Mutations in a minibinder against a TetR family C-terminal domain

The starting design was a helical minibinder of 68 residues, modelled against a TetR family transcriptional regulator C-terminal domain-containing protein from Flammeovirgaceae. All structures and binding effects described here are computed estimates that only experiments could confirm.

Target: MEKSEKTEKKIEKAYMRYVLTHNHPPASVFLFMDDMQEEEVTFYQHYASFRAIEQEIWGRIIEDTLEKVKNEEIYEQYSTREKLLSFYFTLIEELKKQRSFVVYSLKKGADRSFRTPETLKVFKEKFMSFANELSGLGITSGELVDRPFIGDRYPEAMWVQLLFVLKFWIEDDSKEFEQTDTAIEKAVHLSFDLISNNVFDSAVDFVKFLIQKK

Starting design: SKEKEMLIELLEEAYENDNYFLMVAILFYVADRLGGEKYKKEQDEAFDAIEEDIEKAFELIEKLIEKL

Predicted complex (target, then binder):
Amino acid sequence: MEKSEKTEKKIEKAYMRYVLTHNHPPASVFLFMDDMQEEEVTFYQHYASFRAIEQEIWGRIIEDTLEKVKNEEIYEQYSTREKLLSFYFTLIEELKKQRSFVVYSLKKGADRSFRTPETLKVFKEKFMSFANELSGLGITSGELVDRPFIGDRYPEAMWVQLLFVLKFWIEDDSKEFEQTDTAIEKAVHLSFDLISNNVFDSAVDFVKFLIQKK
Amino acid sequence: SKEKEMLIELLEEAYENDNYFLMVAILFYVADRLGGEKYKKEQDEAFDAIEEDIEKAFELIEKLIEKL
């Protein structure tokens, strides 16, 4: 571990502590680094902005999640559905370790349009690579219908599903977030039932669950 | 038809609750039933609208449902 990496971690930890204790970013890079007793130029050696720090934290969250999921001995034996479920449950476990930051980072937007936050830019890039892999495996295995034209949007559909799961989780106040586990199972079930005669029943079941949650 | 009526009800539920994922699921179902290249432009427009303009997405998906 080099001095440069140690300094980068120090900046990240200080930033996370600052936003969790103040509920807003620091007023400037200069003041932030001065409080750390570091030169301002040191910040720019590692990050262009405070937003870049958040993007890196989110990037590491998904990298750690994917590493854990893919290092399970039986991962390669999982169906596409099981791979996606394992990813979501593992992601939630990783997010629980820093829930205050995750809620802080995601609550900045209050737009009815469901746009990907800039904070999630790096996270999304890494997720889309995984989603492309799963889409290919799912079509090859027959778990996902090879739909001409709309089927090339499966990775983007998985991204919208992930954003649904994140939003559900940050609003979940059930014990151990058990409602999120149910939401994940029902959402993934609906996704894979699109290839079967049961798609309508799965959509109705999903809606009934969401109505009861409220 | 009964199918169209139930799809519209599901779409309305998704729209009223900002359930973008349910809107995507409905769109994929409708796209599969319509098939093919004929409606590709409309399907792509509807999908793109889901993240950007949920009201536009609702209108576009509703039009696709009516073509079933």
């Amino acid at each position: 571990m080099e001095k440069s990496e140690k300094t980068e971690k120090k900046i990240e930890k200080a930033y996370m502590r600052y936003v969790l204790t103040h509920n807003h970013p620091p007023a400037s890079v200069f003041l932030f680094m001065d409080d750390m007793q570091e030169e301002e130029v040191t910040f720019y050696q590692h990050y262009a902005s405070f937003r870049a720090i958040e993007q890196e934290i989110w990037g590491r969250i998904i990298e750690d999640t994917l590493e854990k999921v893919k290092n399970e001995e039986i991962y390669e034996q999982y169906s596409t559905r099981e791979k996606l479920l394992s990813f979501y449950f593992t992601l939630i476990e990783e997010l629980k370790k820093q829930r205050s930051f995750v809620v802080y980072s995601l609550k900045k937007g209050a737009d009815r349009s469901f746009r990907t936050p800039e904070t999630l830019k790096v996270f999304k890039e890494k997720f889309m690579s995984f989603a492309n892999e799963l889409s290919g495996l799912g079509i090859t295995s027959g778990e996902l219908v090879d739909r001409p034209f709309i089927g090339d949007r499966y990775p983007e559909a998985m991204w919208v599903q992930l954003l649904f799961v994140l939003k559900f989780w940050i609003e979940d106040d059930s014990k151990e977030f058990e409602q999120t586990d149910t939401a994940i199972e029902k959402a993934v079930h609906l996704s894979f039932d699109l290839i079967s005669n049961n798609v309508f029943d799965s959509a109705v079941d999903f809606v009934k669950f969401l109505i009861q949650k409220k | 038809s009964k199918e169209k009526e139930m799809l519209i009800e599901l779409l309305e539920e998704a729209y009223e609750n900002d359930n973008y994922f349910l809107m995507v699921a409905i769109l994929f179902y409708v796209a599969d039933r319509l098939g093919g290249e004929k409606y590709k432009k409309e399907q792509d427009e509807a999908f793109d609208a889901i993240e950007e303009d949920i009201e536009k997405a609702f209108e576009l998906i509703e039009k696709l449902i009516e073509k079933l």

Below, residues numbered up to 68 are the binder's, and those above 100 are the target's. The binder's second helix lay along a largely hydrophobic surface, with F21 among F164, L190 and F206, and F28 between I150 and L194. Its first helix covered F200 to I211, while its third presented acidic side chains to R153. Each candidate was made from and compared with the reference, the best design up to that point.

Candidate 1 combined F21A and E51F. F21 had packed against Q161, F164, A187, L190 and F206, and E51 had shared a backbone hydrogen bond with F114. The result was a large predicted loss. Alanine reached only F164, and the new packing of F51 on F114, E156 and V160 probably could not offset the emptied pocket.

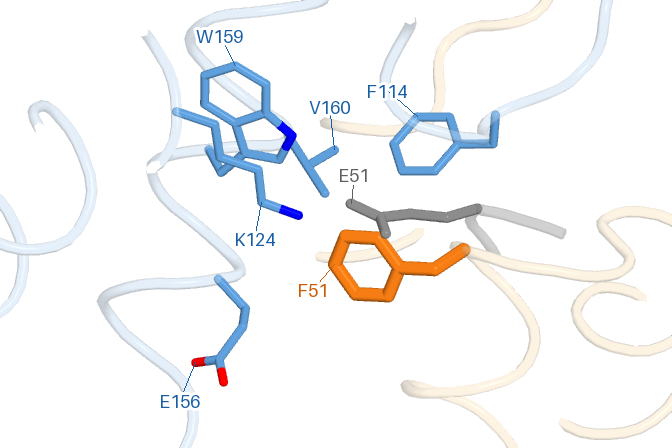
E51F near target F114, E156 and V160, with the old side chain in gray, the new one in orange and target residues in blue. These views use one predicted model apiece and draw its polar contacts as dashes; some don't hold up in repeat predictions, and the text doesn't count them.

Candidate 2 carried M6L and Y20R. M6 had rested on F200, while Y20 had packed on F114 and hydrogen-bonded to the backbone of R112 and F114. Predicted binding was stronger, and this became the reference. L6 kept the F200 contact. R20 lay against S113 and F114 and bonded to the backbone of R112 and S113. Arginine's long, hydrogen-donating side chain may suit this loop, although the two mutations were not separated.

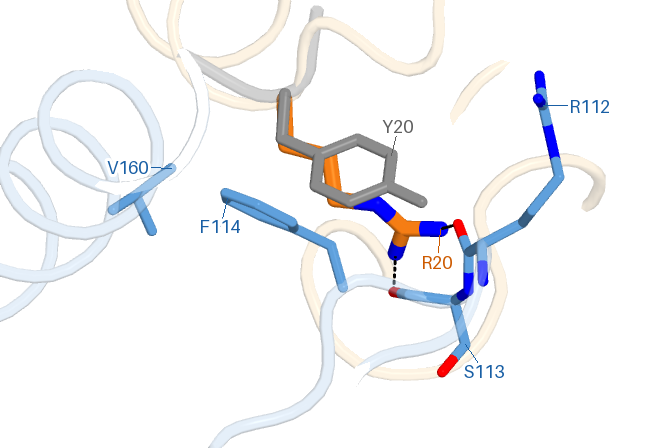
Y20R beside target R112, S113 and F114.

Candidate 3 introduced L6M, E13M and N19L, at residues touching F200, V207 and F164, respectively. It came out far behind in the prediction. Those contacts all survived and L19 added L210, but L22 lost F206 and A25 lost L190. The added hydrophobic bulk may have unsettled the central helix.

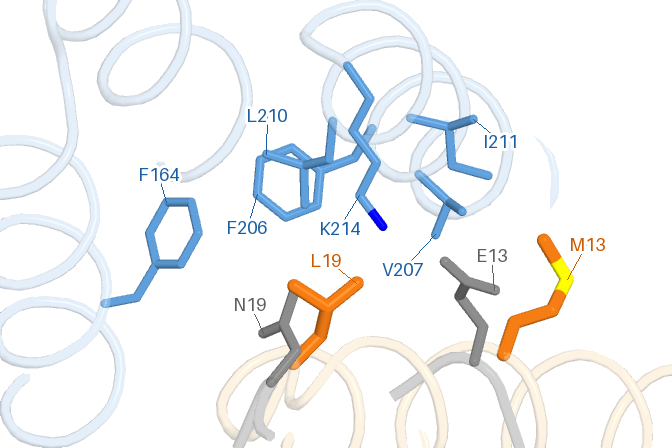
N19L and E13M near target F164, V207 and L210.

In candidate 4, the mutations were E37D, Q43M and F47Y. E37 had touched P148, Q43 had touched F149, and F47 had packed on F149, R153, E156 and A157. Predicted affinity was lower. M43 kept F149 and Y47 hydrogen-bonded to the A157 backbone, but the shorter D37 made no steady contact. The salt bridge from D48 to R153 also disappeared, perhaps outweighing the new bond.

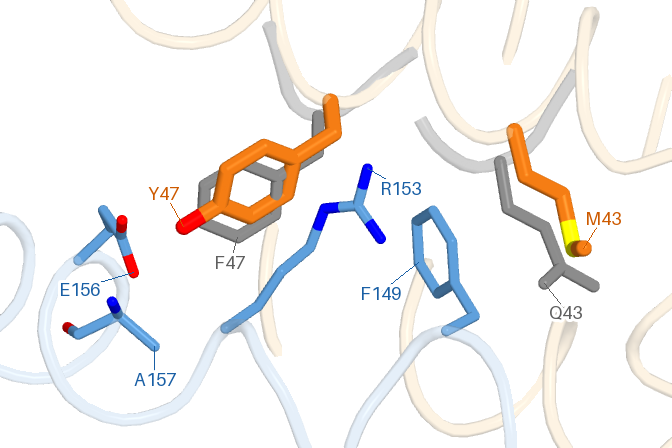
F47Y and Q43M beside target F149, R153, E156 and A157.

Candidate 5 brought together N19D, R20K and L22I, altering contacts with F164, the R112–F114 loop and F206, respectively. Predicted binding was much weaker. I22 still met F206, but D19 left F164 and only grazed L210. K20 kept F114 without the backbone hydrogen bonds, suggesting that positive charge alone did not replace arginine's branched tip.

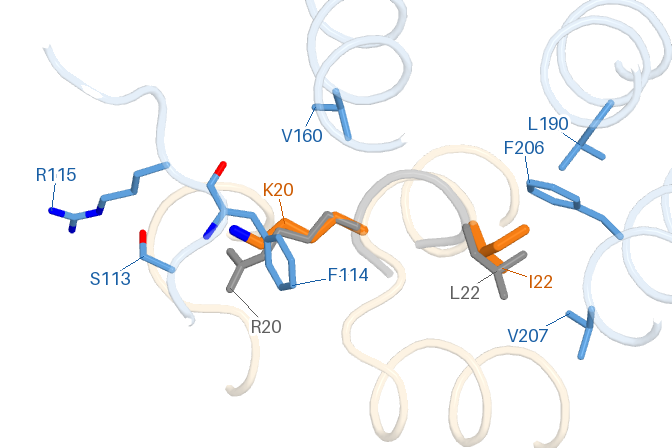
R20K and L22I near target S113, F114 and F206.

Candidate 6 contained E13Q, V24W and D44E. E13 had lain on V207, V24 had packed on A157 and V160, and D44 had formed a salt bridge with R153. A large predicted loss followed. W24 reached I195 as well, but Q13 lost its contact, E44 lost the bridge, and L22 came off F206. Tryptophan may have been too bulky for a site that valine already fitted.

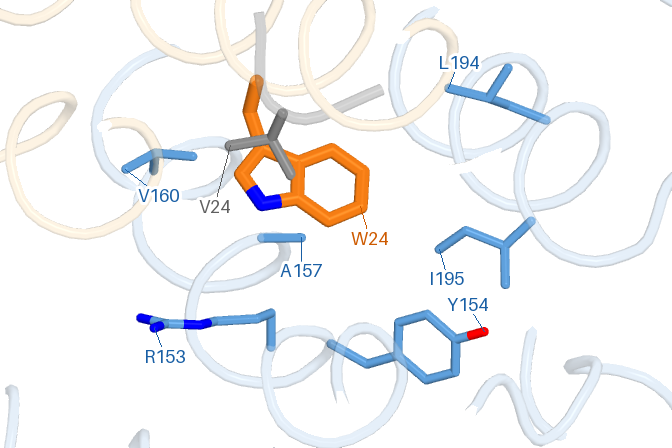
V24W among target A157, V160 and I195.

E13I, F28T and K40I made up candidate 7. E13 had touched V207 and K40 had no steady partner, whereas F28 had spanned F149, I150, R153, Y154, A157 and L194. This candidate came out behind in the prediction. I13 kept V207 and I40 found F149, but T28 retained only I150 and L194. Removing the ring's broad packing was the likeliest cause.

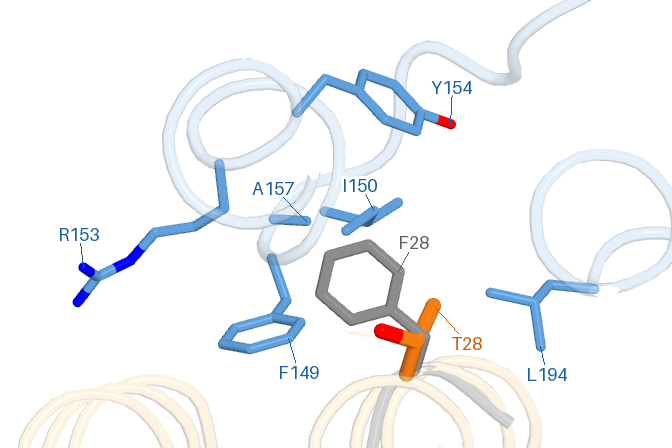
F28T among target F149, I150, Y154 and L194.

Candidate 8 paired F21N, in the pocket between F164, L190 and F206, with L10M and G36M. L10 had only brushed F200, A203 and V207, and G36 had skirted P148. Predicted affinity fell. M10 packed on F200, A203, V204 and V207, and M36 on F149 and I150, but N21 kept just Q161 and F164. A small polar amide seemed a poor match for the hydrophobic pocket.

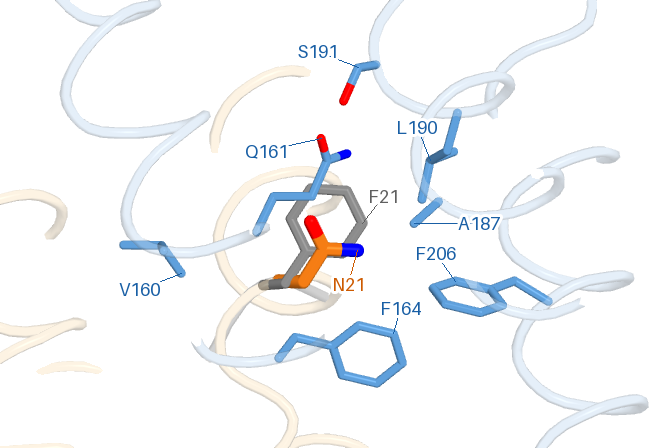
F21N near target Q161, F164, L190 and F206.

Candidate 9 comprised F21L in that same pocket, A25L at a contact with L190, and D44E at the salt bridge with R153. Predicted affinity was far lower. L25 added L194, but L21 fell short of A187 and L190, and E44 lay on F149 instead of pairing with R153. As in candidate 6, the longer acid appeared less well placed to form the bridge.

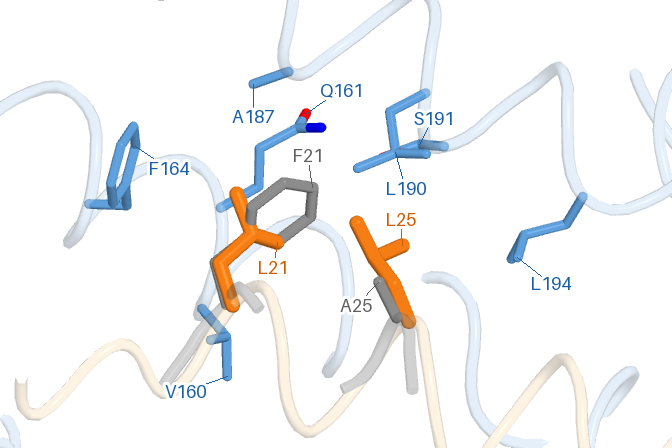
F21L and A25L near target F164, A187, L190 and L194.

Candidate 10 tested L6A, F28H and E51N. L6 had packed on F200, F28 had filled the site between I150 and L194, and E51 had touched V160 and hydrogen-bonded to T116. The outcome was a predicted loss. A6 still met F200, while N51 made only glancing contacts. H28, like threonine, held only I150 and L194, so a smaller, polar ring seemed insufficient.

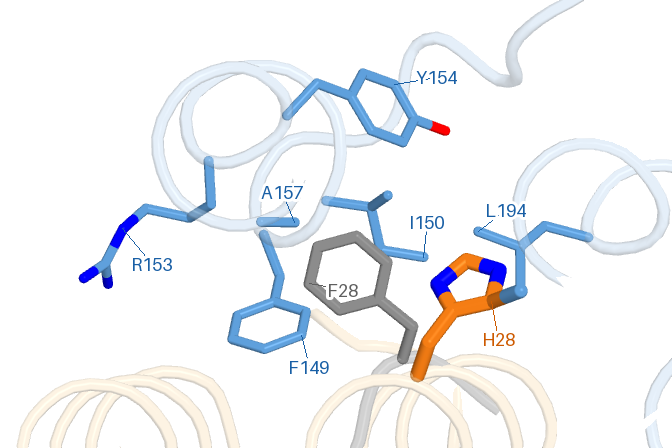
F28H among target I150, R153, Y154 and L194.

Candidate 11 carried E13A, L22F and E52K. E13 and L22 had packed on V207 and F206, respectively, and E52 had formed a salt bridge with R115. It fell far behind in the prediction. A13 lost its contact, and F22 met L190 instead of F206. K52 scarcely touched R115, as expected when a positive charge replaces an arginine's acidic partner.

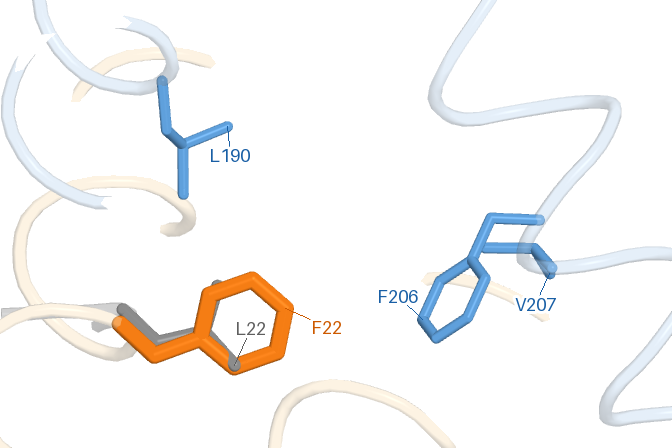
L22F near target L190, F206 and V207.

In candidate 12, L22H, E51T and E52Y replaced residues that had engaged F206, T116 and V160, and R115, respectively. Predicted binding weakened sharply. H22 had no steady contact, and although T51 made a backbone hydrogen bond with R115, Y52 only brushed that residue. The loss of both hydrophobic packing and a charge pair offered a plausible explanation.

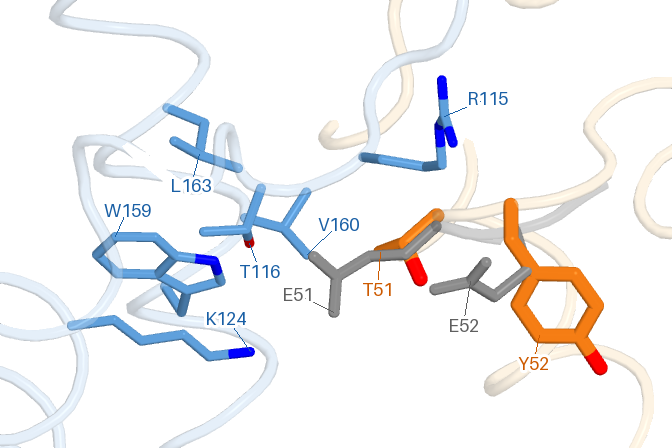
E51T and E52Y near target R115, T116 and V160.

Candidate 13 combined Y29T, K40I and E51K. Y29 had packed on V199 and F200, K40 had lacked a steady contact, and E51 had engaged T116 and V160. A predicted gain made this the new reference. T29 made only light contacts, I40 packed on P148, and K51 formed a salt bridge with E156 despite lying near the positive R153. The new charge pair may have helped, but its share was not isolated.

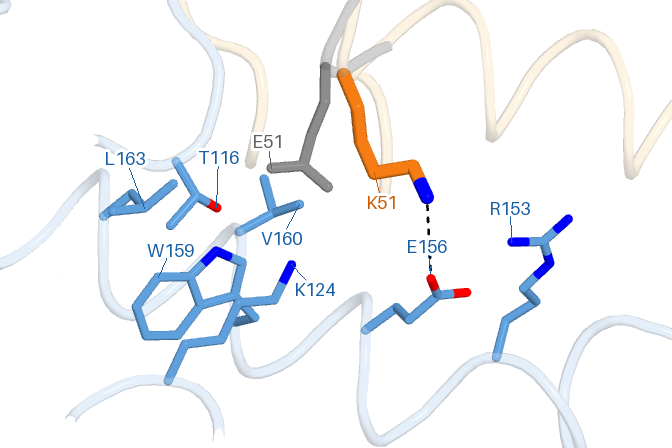
E51K near target T116, R153 and E156.

Candidate 14 contained L10I and E13M, at contacts with A203 and V207, respectively. Predicted affinity was essentially unchanged, and the reference was kept. I10 stayed on A203, while M13 kept V207 and added I211. Extra hydrophobic contact at this edge apparently offered little.

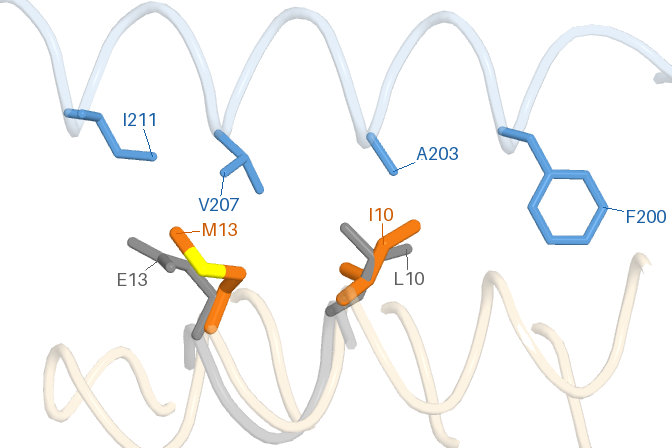
L10I and E13M along target A203, V207 and I211.

Candidate 15 introduced E3H, F21L and I54V. E3 had touched F200, F21 had occupied its pocket, and I54 had no steady partner. The predicted loss was large. The complex could not be modelled with confidence, so no contacts could explain it, although F21L had also accompanied a large loss in candidate 9.

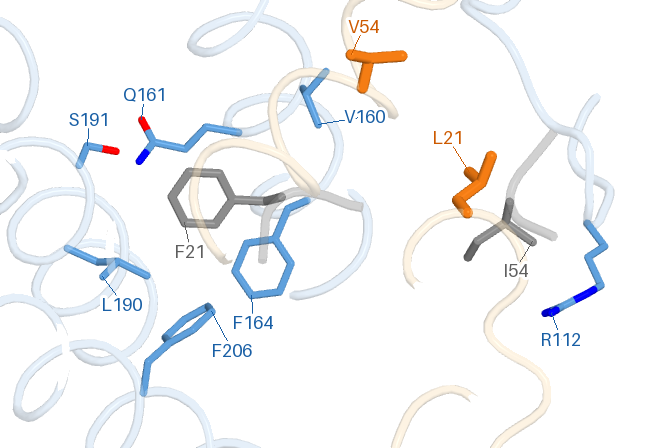
F21L and I54V laid onto the earlier design's pose, with target R112, F164, L190 and F206.

Candidate 16 consisted of I8K, F28Y and I54L. Neither isoleucine had steadily touched the target, while F28 had packed on F149, I150, R153, Y154, A157 and L194. It came out ahead in the prediction and became the reference. Y28 kept all that packing except A157 and added hydrogen bonds to the backbone of I150 and Y154. K8 and L54 made no steady contacts, making the tyrosine hydroxyl a likely contributor, though effects on the binder's own fold remained possible.

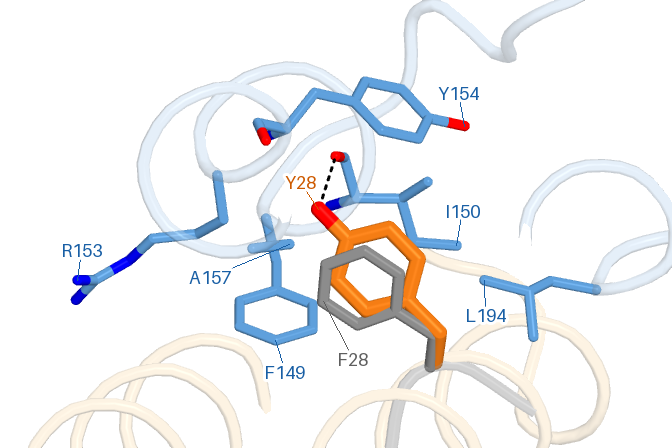
F28Y among target F149, I150, Y154 and L194.

Candidate 17 carried D18E, R20Q and F21L. D18 had grazed K167, R20 by then packed only on F114, and F21 still filled its pocket. Predicted binding was much weaker. E18 made no steady contact, and Q20 added a backbone hydrogen bond to F114. L21 again missed A187 and L190, and V24 lost A157 and V160, suggesting a less well seated central helix.

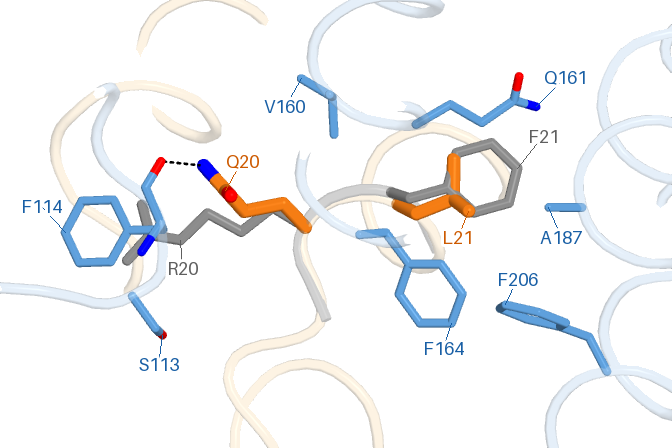
F21L and R20Q near target F114, F164, A187 and F206.

Candidate 18 combined F21W in the pocket, A25E at the L190 contact, and Y28M at the site of the I150 and Y154 hydrogen bonds. Predicted affinity was lower. W21 kept the pocket contacts and added V160, and E25 hydrogen-bonded to S191. M28, however, lost the hydrogen bonds and the packing on F149 and R153, which may have outweighed those additions.

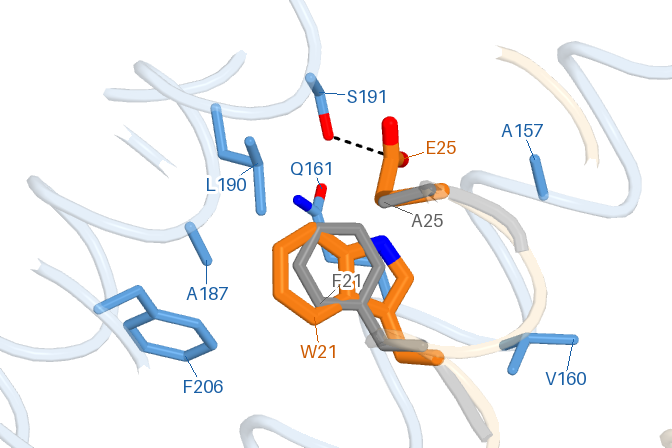
F21W and A25E near target V160, L190, S191 and F206.

Candidate 16 was the best design overall, with a confidently modelled interface and predicted binding far stronger than at the start. It carried M6L, I8K, Y20R, F28Y, Y29T, K40I, E51K and I54L.

Final design: SKEKELLKELLEEAYENDNRFLMVAILYTVADRLGGEKYIKEQDEAFDAIKEDLEKAFELIEKLIEKL

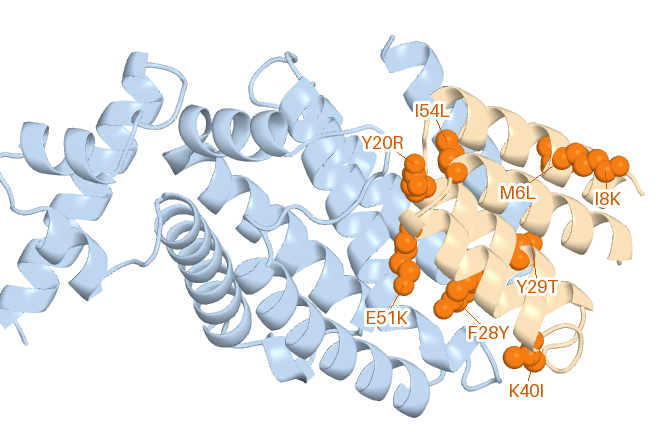
The final complex, with the target in pale blue, the binder in pale orange and side chains that differ from the start as orange spheres.

For this target, the predictions favored two aromatic anchors on the binder's second helix: phenylalanine at 21, reaching from F164 to L190 and F206, and a six-membered ring at 28, preferably tyrosine bonding to the backbone of I150 and Y154. Around them, they favored leucine at 22 against F206, compact residues at 24 and 25, and arginine at 20 beside F114. Hydrophobic residues at 6 and 10 covered F200 and A203, and F47 packed between F149 and A157. The favored charges were aspartates at 32 for R147 and at 44 and 48 for R153, with lysine at 51 for E156.

Because mutations always came in groups, these preferences remain inferences. The predictions argued against shrinking either anchor, replacing L22, lengthening D44, or adding bulk and peripheral contacts at the expense of the central helix's fit.